# Designing a minibinder against an HTH domain protein

The target is an HTH domain protein from Limosilactobacillus.

Target sequence: MSEEQLALFNLPTIDQQAVKGETNIERKVLRLLPYGSENPISRSRVADALGVDVRAVSNIIARLTNEGVPIGMDNGYYLISTEEELQRTYTNIRTSGLSMMMRAERLKQNYYNQFKDTKKAVHAD

Starting binder sequence: MTNEEKFEEHKKAFKKLVKKMSEKELEELKDYVKEQHLKLIAASDDPEEQDLIAMYANFRVAELQKEIEKKRQ

Backbone model:
Amino acid sequence: MSEEQLALFNLPTIDQQAVKGETNIERKVLRLLPYGSENPISRSRVADALGVDVRAVSNIIARLTNEGVPIGMDNGYYLISTEEELQRTYTNIRTSGLSMMMRAERLKQNYYNQFKDTKKAVHAD
Amino acid sequence: MTNEEKFEEHKKAFKKLVKKMSEKELEELKDYVKEQHLKLIAASDDPEEQDLIAMYANFRVAELQKEIEKKRQ
């Protein structure tokens, strides 16, 4: 890896665009994220350092993601720096969303299935 | 001297320093840099300062991790 590649990797260009109009706490969370998945920062350490609860950190991470920051989520948080990290994070999030959609459909099906035997009894007439 | 020029000088000096260090020293310095990153960001109210803190910390951790992996091989 050349020194030019390392210098470009260390420049915070995405951070500057993504943080426009953000609160001070949101900027601090963004500025704590390491580059790459080698040394992720745990949600609890961010929360402790900034004096907020872990749910607040999760909400801030979600907001930063929606504002265009490529945040990876593997044993903590980091700024995605490789295609492999992107693919891993994308797959994990997508799979979780599909599971929740399938769970919602299963719940609806389970509720209505309770009435199938009742319908049979009524139709026996 | 601009912030960019200061950072480039720092990168050269830091690379020289870490090549001389043992794996144990590298691990200890990495932990120290990560802890200082947390403390400095938590204490800063200046967006430009926060950007510089993050830039230096991320470079330092990346360089240290690279050298640690070289010494483990």

All structures and effects described here come from computation, not experiment.

## Round 1

Problem: Up, down or flat: predicted binding after L29Y in the binder?

Solution: Flat. Neither leucine nor tyrosine at this helix 2 position makes steady contact with the target, which may explain the indifference, although the pose shifts. The starting design stays.

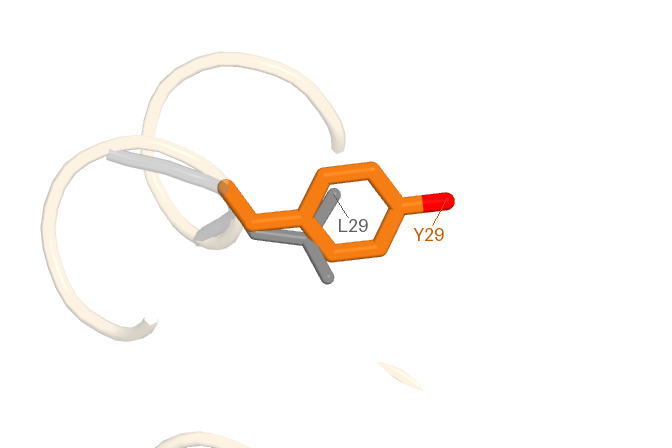
L29Y, with the old binder laid onto the new pose: the old side chain is gray, the new one orange, and target residues, blue elsewhere, are too distant to appear. Dashes in these pictures mark polar contacts in a single prediction; the description keeps to bonds found in a majority of the models.

## Round 2

Problem: True or false: Q65F/E69D would cost the binder some predicted binding.

Solution: True, a great deal. In helix 3, Q65 rests against target E38, while E69 lies near that same negative charge. The variant has no reliable pose and is dropped. Phenylalanine may suit this polar spot poorly, but the pair cannot tell us which substitution is responsible.

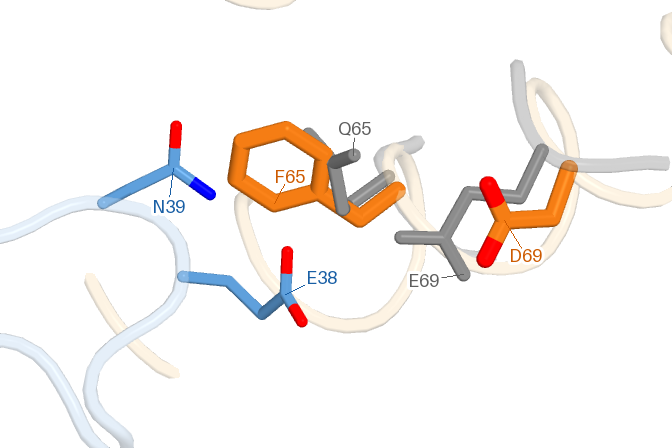
Q65F/E69D laid onto the earlier pose, beside target E38 and N39.

## Round 3

Problem: Is D51Y tolerated without loss of predicted affinity?

Solution: No, the loss is large. D51 in helix 3 forms a salt bridge with target R31. Tyrosine removes the charge and adds bulk, and either could explain why no convincing pose remains. D51 stays.

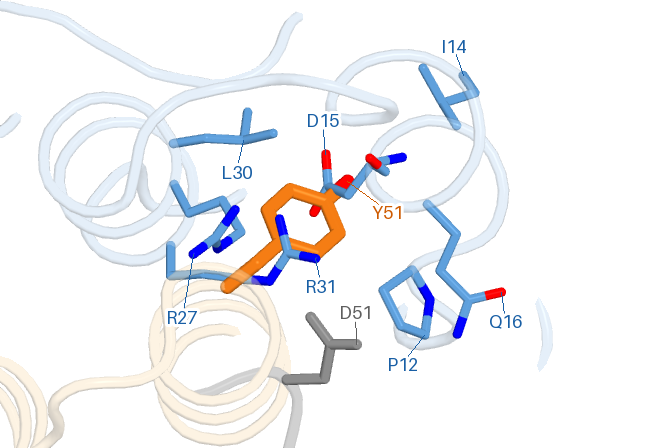
D51Y laid onto the earlier pose, near target D15, Q16, R27 and R31.

## Round 4

Problem: Does modelled binding go up, go down or stay flat after I41D?

Solution: Down, sharply. Binder I41 in helix 2 nestles against target K28, R31 and L32, whereas the variant cannot be placed with confidence. Aspartate might seem a natural partner for lysine and arginine, but this position probably needs nonpolar contact with their long carbon stems and the leucine. I41 is retained.

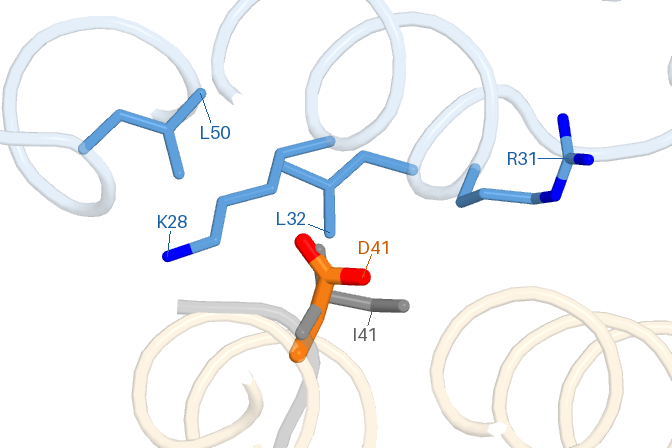
I41D laid onto the earlier pose, among target K28, R31, L32 and L50.

## Round 5

Problem: True or false: E35Q/N58F is expected to weaken binding.

Solution: True, and severely. Binder E35 in helix 2 forms a salt bridge with target R45, and N58 in helix 3 lies against target Y35. Neutralizing the first and enlarging the second leaves no dependable pose. Either could be the cause, and neither is kept.

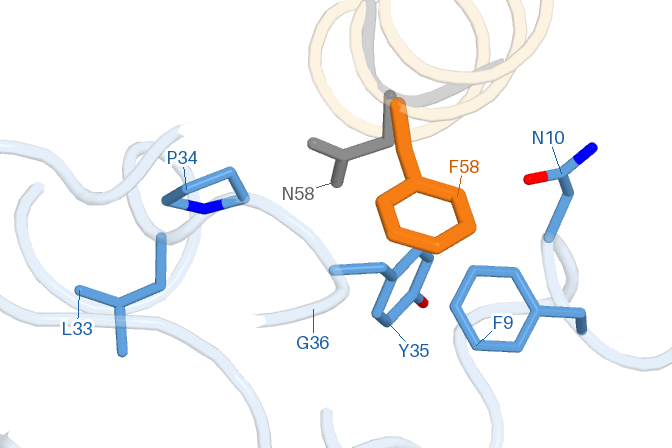
N58F from the paired variant, laid onto the earlier pose near target L33, P34 and Y35.

## Round 6

Problem: Can the binder take A62Q without losing predicted affinity?

Solution: Yes, and it even improves. Alanine at this helix 3 position makes no lasting contact, but the longer glutamine reaches target Y35. The pose shifts, and binder N58 gains hydrogen bonds to the backbone of target L33 and Y35. A closer fit along this target loop plausibly explains the gain. This becomes the best design so far.

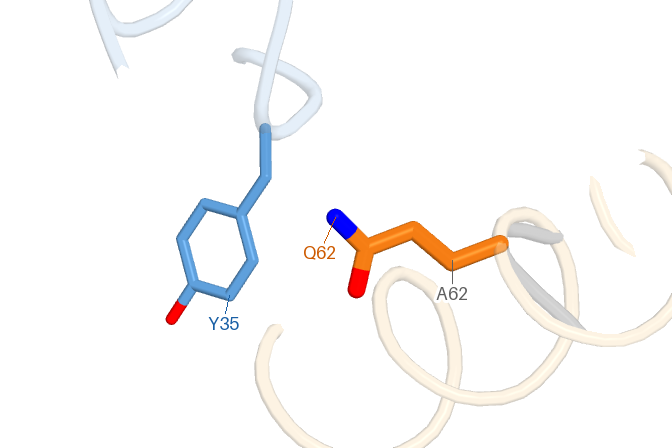
A62Q beside target Y35, with the old binder laid onto the new pose.

## Round 7

Problem: Up, down or flat: computed binding after E48F/I53A?

Solution: Down. In helix 3, E48 sits near the like charge of target D15, and I53 touches target L11. Neither replacement keeps a steady contact, and binder N58 loses both its hydrogen bond to target L33 and its packing on P34. These losses may outweigh any relief from repulsion, though the substitutions are not separated. Both are discarded.

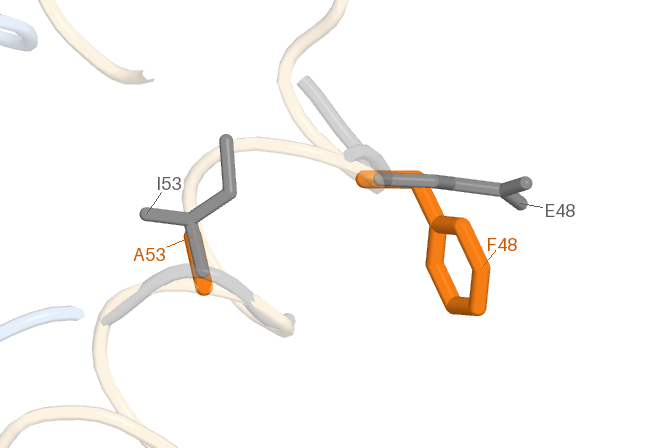
E48F/I53A, with the old binder laid onto the new pose and no target residue near enough to draw.

## Round 8

Problem: True or false: L17K would cost some modelled binding.

Solution: False; the model gains binding. L17 in helix 1 touches target Q5, while lysine has no consistent partner, so the contacts do not explain the improvement. L17K joins A62Q in the best design so far.

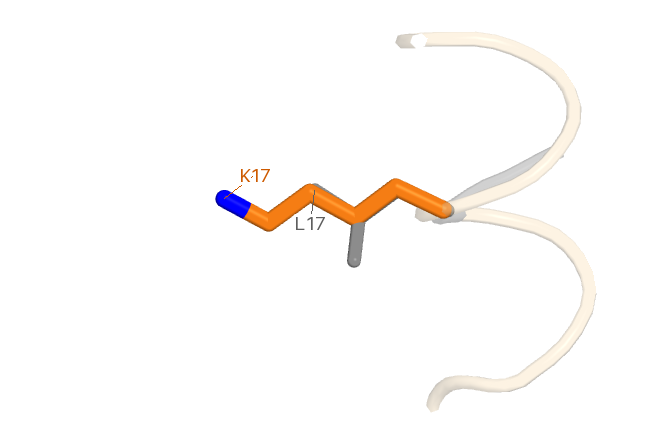
L17K, with the old binder laid onto the new pose and no target residue within drawing distance.

## Round 9

Problem: Is E69D on its own tolerated without loss of predicted affinity?

Solution: Yes, with affinity expected to improve. Both acids sit near target E38, though the shorter aspartate may ease the repulsion. This casts suspicion on Q65F in round 2, with the caveat that the binder has since changed. E69D is carried forward.

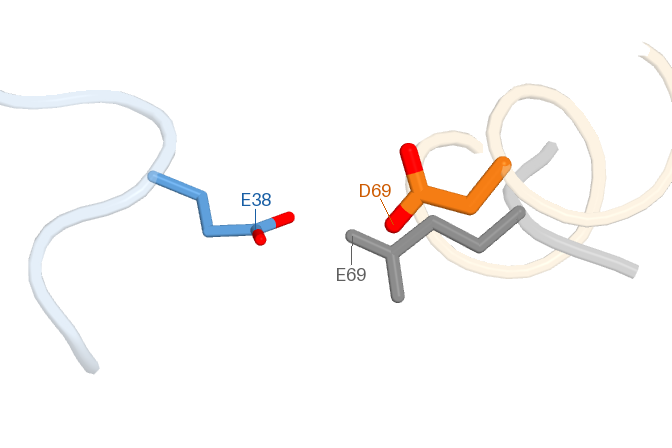
E69D beside target E38.

## Round 10

Problem: Which way does predicted binding move after N58T: up, down or neither?

Solution: Far down. N58 hydrogen-bonds to the backbone of target L33 and Y35 and lies against P34 and Y35. Threonine is also polar, but shorter and branched, and probably cannot reach those backbone groups. No trustworthy pose emerges, so N58 stays.

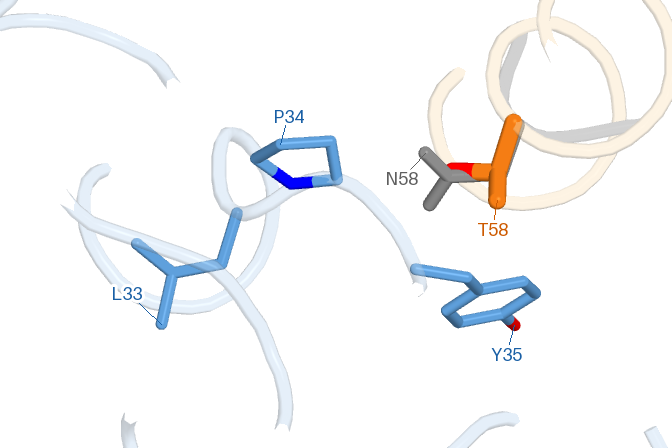
N58T laid onto the earlier pose, facing target L33, P34 and Y35.

## Round 11

Problem: True or false: D51Y, now made in the best design so far, would cost predicted binding.

Solution: True, heavily again. D51 still pairs with target R31, and with tyrosine the binder again finds no reliable placement. The intervening gains apparently cannot compensate, and aspartate remains.

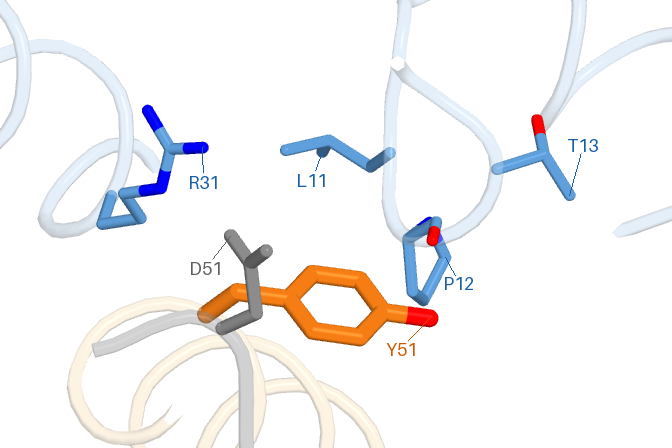
D51Y laid onto the earlier pose, near target L11, P12, T13 and R31.

## Round 12

Problem: Is I41M/N58R tolerated without loss of computed affinity?

Solution: Yes, and the prediction even improves. Binder I41 at this stage contacts target K28 and L32. The flexible, nonpolar methionine keeps these, adds R31, and hydrogen-bonds through the backbone with K28.

At position 58, asparagine's backbone partners are target L33 and Y35. Arginine instead bonds to the backbone of L30 and L33, lies against R31 and Y35, and forms a salt bridge with D15. The pose shifts, and binder Q50 no longer rests on target R31. Neither substitution can take sole credit, and both enter the best design so far.

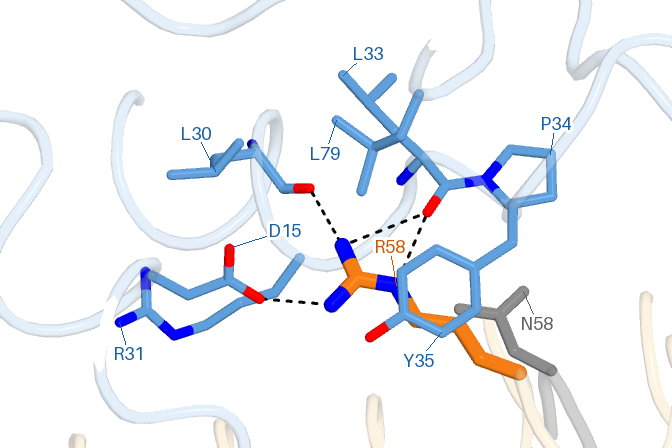
N58R from the paired variant, among target D15, L30, R31, L33 and Y35.

## Round 13

Problem: Up, down or flat: expected binding after E35I?

Solution: Steeply down. Isoleucine cannot replace the salt bridge from binder E35 to target R45, and the variant has no convincing pose. The glutamine in round 5 also lacks the charge, consistent with a need for an acid here. E35 is kept.

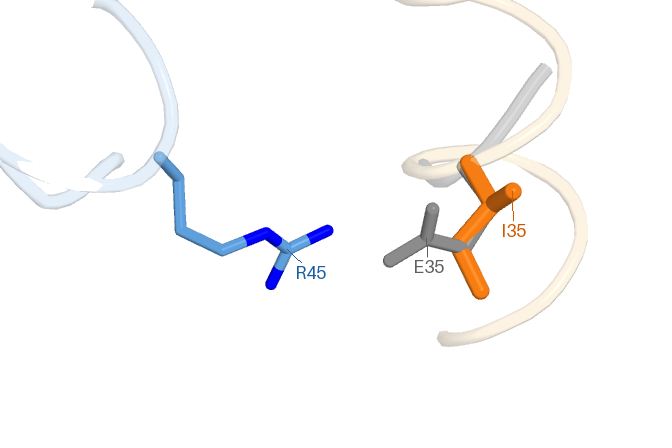
E35I laid onto the earlier pose, opposite target R45.

## Round 14

Problem: True or false: R58Q/Q62L would give up some predicted binding.

Solution: True, by a wide margin. Glutamine lacks the reach and charge that R58 offers target D15, while leucine replaces the polar Q62 beside target Y35. The model finds no secure pose, so new contacts cannot be read and blame cannot be divided. Both are rejected.

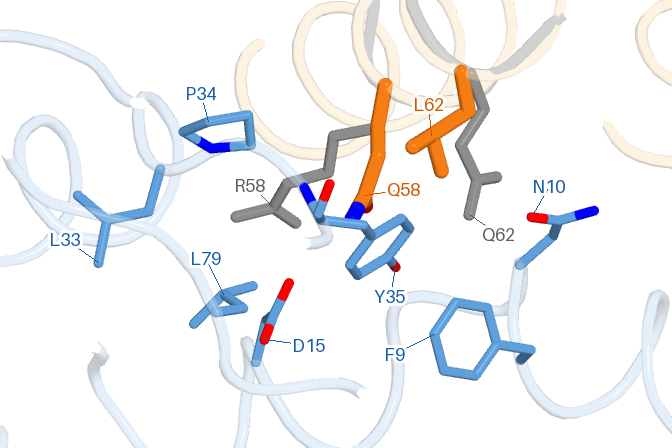
R58Q/Q62L laid onto the earlier pose, near target D15, L33, P34 and Y35.

## Round 15

Problem: Does the binder tolerate R58F without losing modelled affinity?

Solution: No, it loses a great deal, and the pose becomes uncertain. A phenyl ring could in principle pack against target Y35, but it cannot supply arginine's salt bridge to target D15 or its hydrogen bonds to the target backbone. Packing alone seems insufficient, and R58 stays.

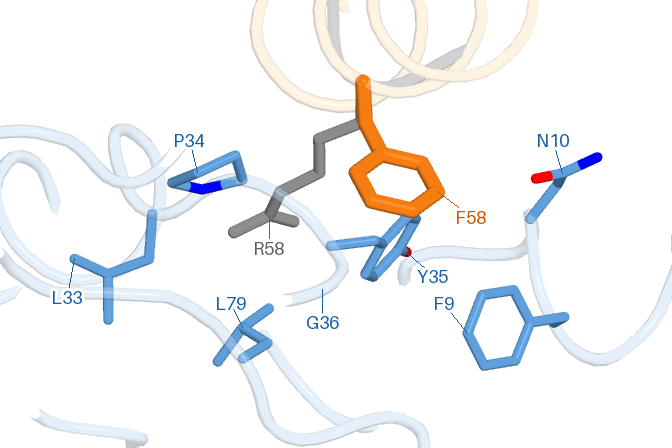
R58F laid onto the earlier pose, near target F9, L33, P34 and Y35.

## Round 16

Problem: Up, down or flat: predicted binding after D51E?

Solution: Down, drastically. Besides its salt bridge with target R31, D51 now touches and hydrogen-bonds to target Q16. Glutamate keeps the charge and adds just one carbon, yet yields no dependable pose. Together with the tyrosine results, this suggests that size and geometry matter here, and that charge alone is not enough. D51 stays.

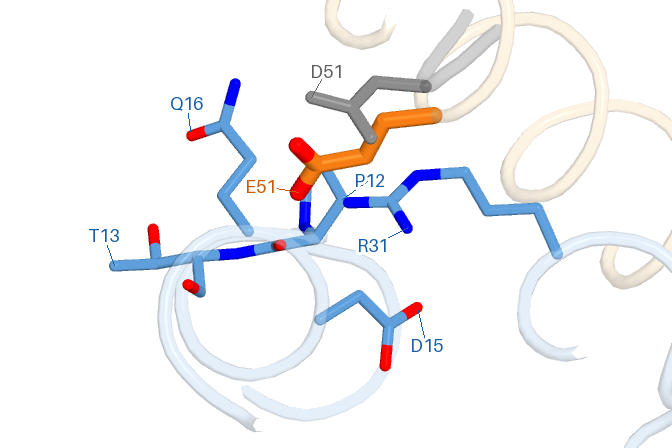
D51E laid onto the earlier pose, near target D15, Q16 and R31.

## What this target wants from a binder

The best design overall comes from round 12 and carries L17K/I41M/N58R/A62Q/E69D. It is predicted to bind far better than the starting design, with a confidently modelled interface.

Final binder sequence: MTNEEKFEEHKKAFKKKVKKMSEKELEELKDYVKEQHLKLMAASDDPEEQDLIAMYARFRVQELQKEIDKKRQ

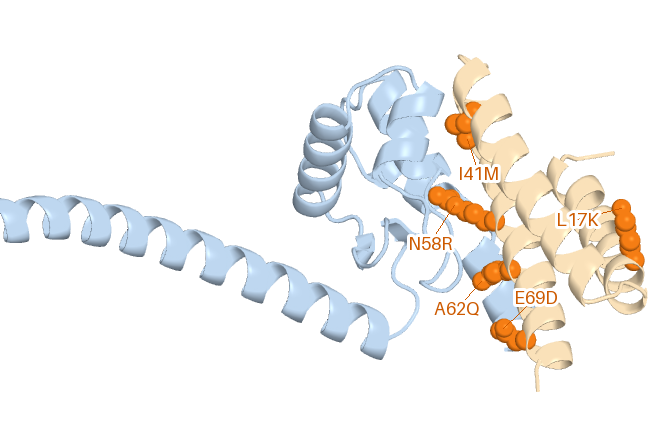
The final complex, with the target pale blue, the binder pale orange and the side chains changed from the start as orange spheres.

The predictions favor acids facing the target's arginines: binder E35 opposite R45, and specifically the short D51 opposite R31. They favor a nonpolar side chain at binder position 41, isoleucine or methionine, against target K28, R31 and L32. Binder H37, L38 and D45 also contact this target helix, though they are never varied.

At binder position 58, the models prefer a side chain able to hydrogen-bond to the backbone around target L33: asparagine or, alongside M41, arginine, which also reaches target D15. Binder Q62 adds contact with target Y35. Near target E38, the favored design keeps Q65 and shortens the acid to D69. K17 helps for reasons the contacts leave open.

The predictions argue against an acid at binder position 41, a larger residue at 51, loss of the charge at 35, and threonine or phenylalanine at 58.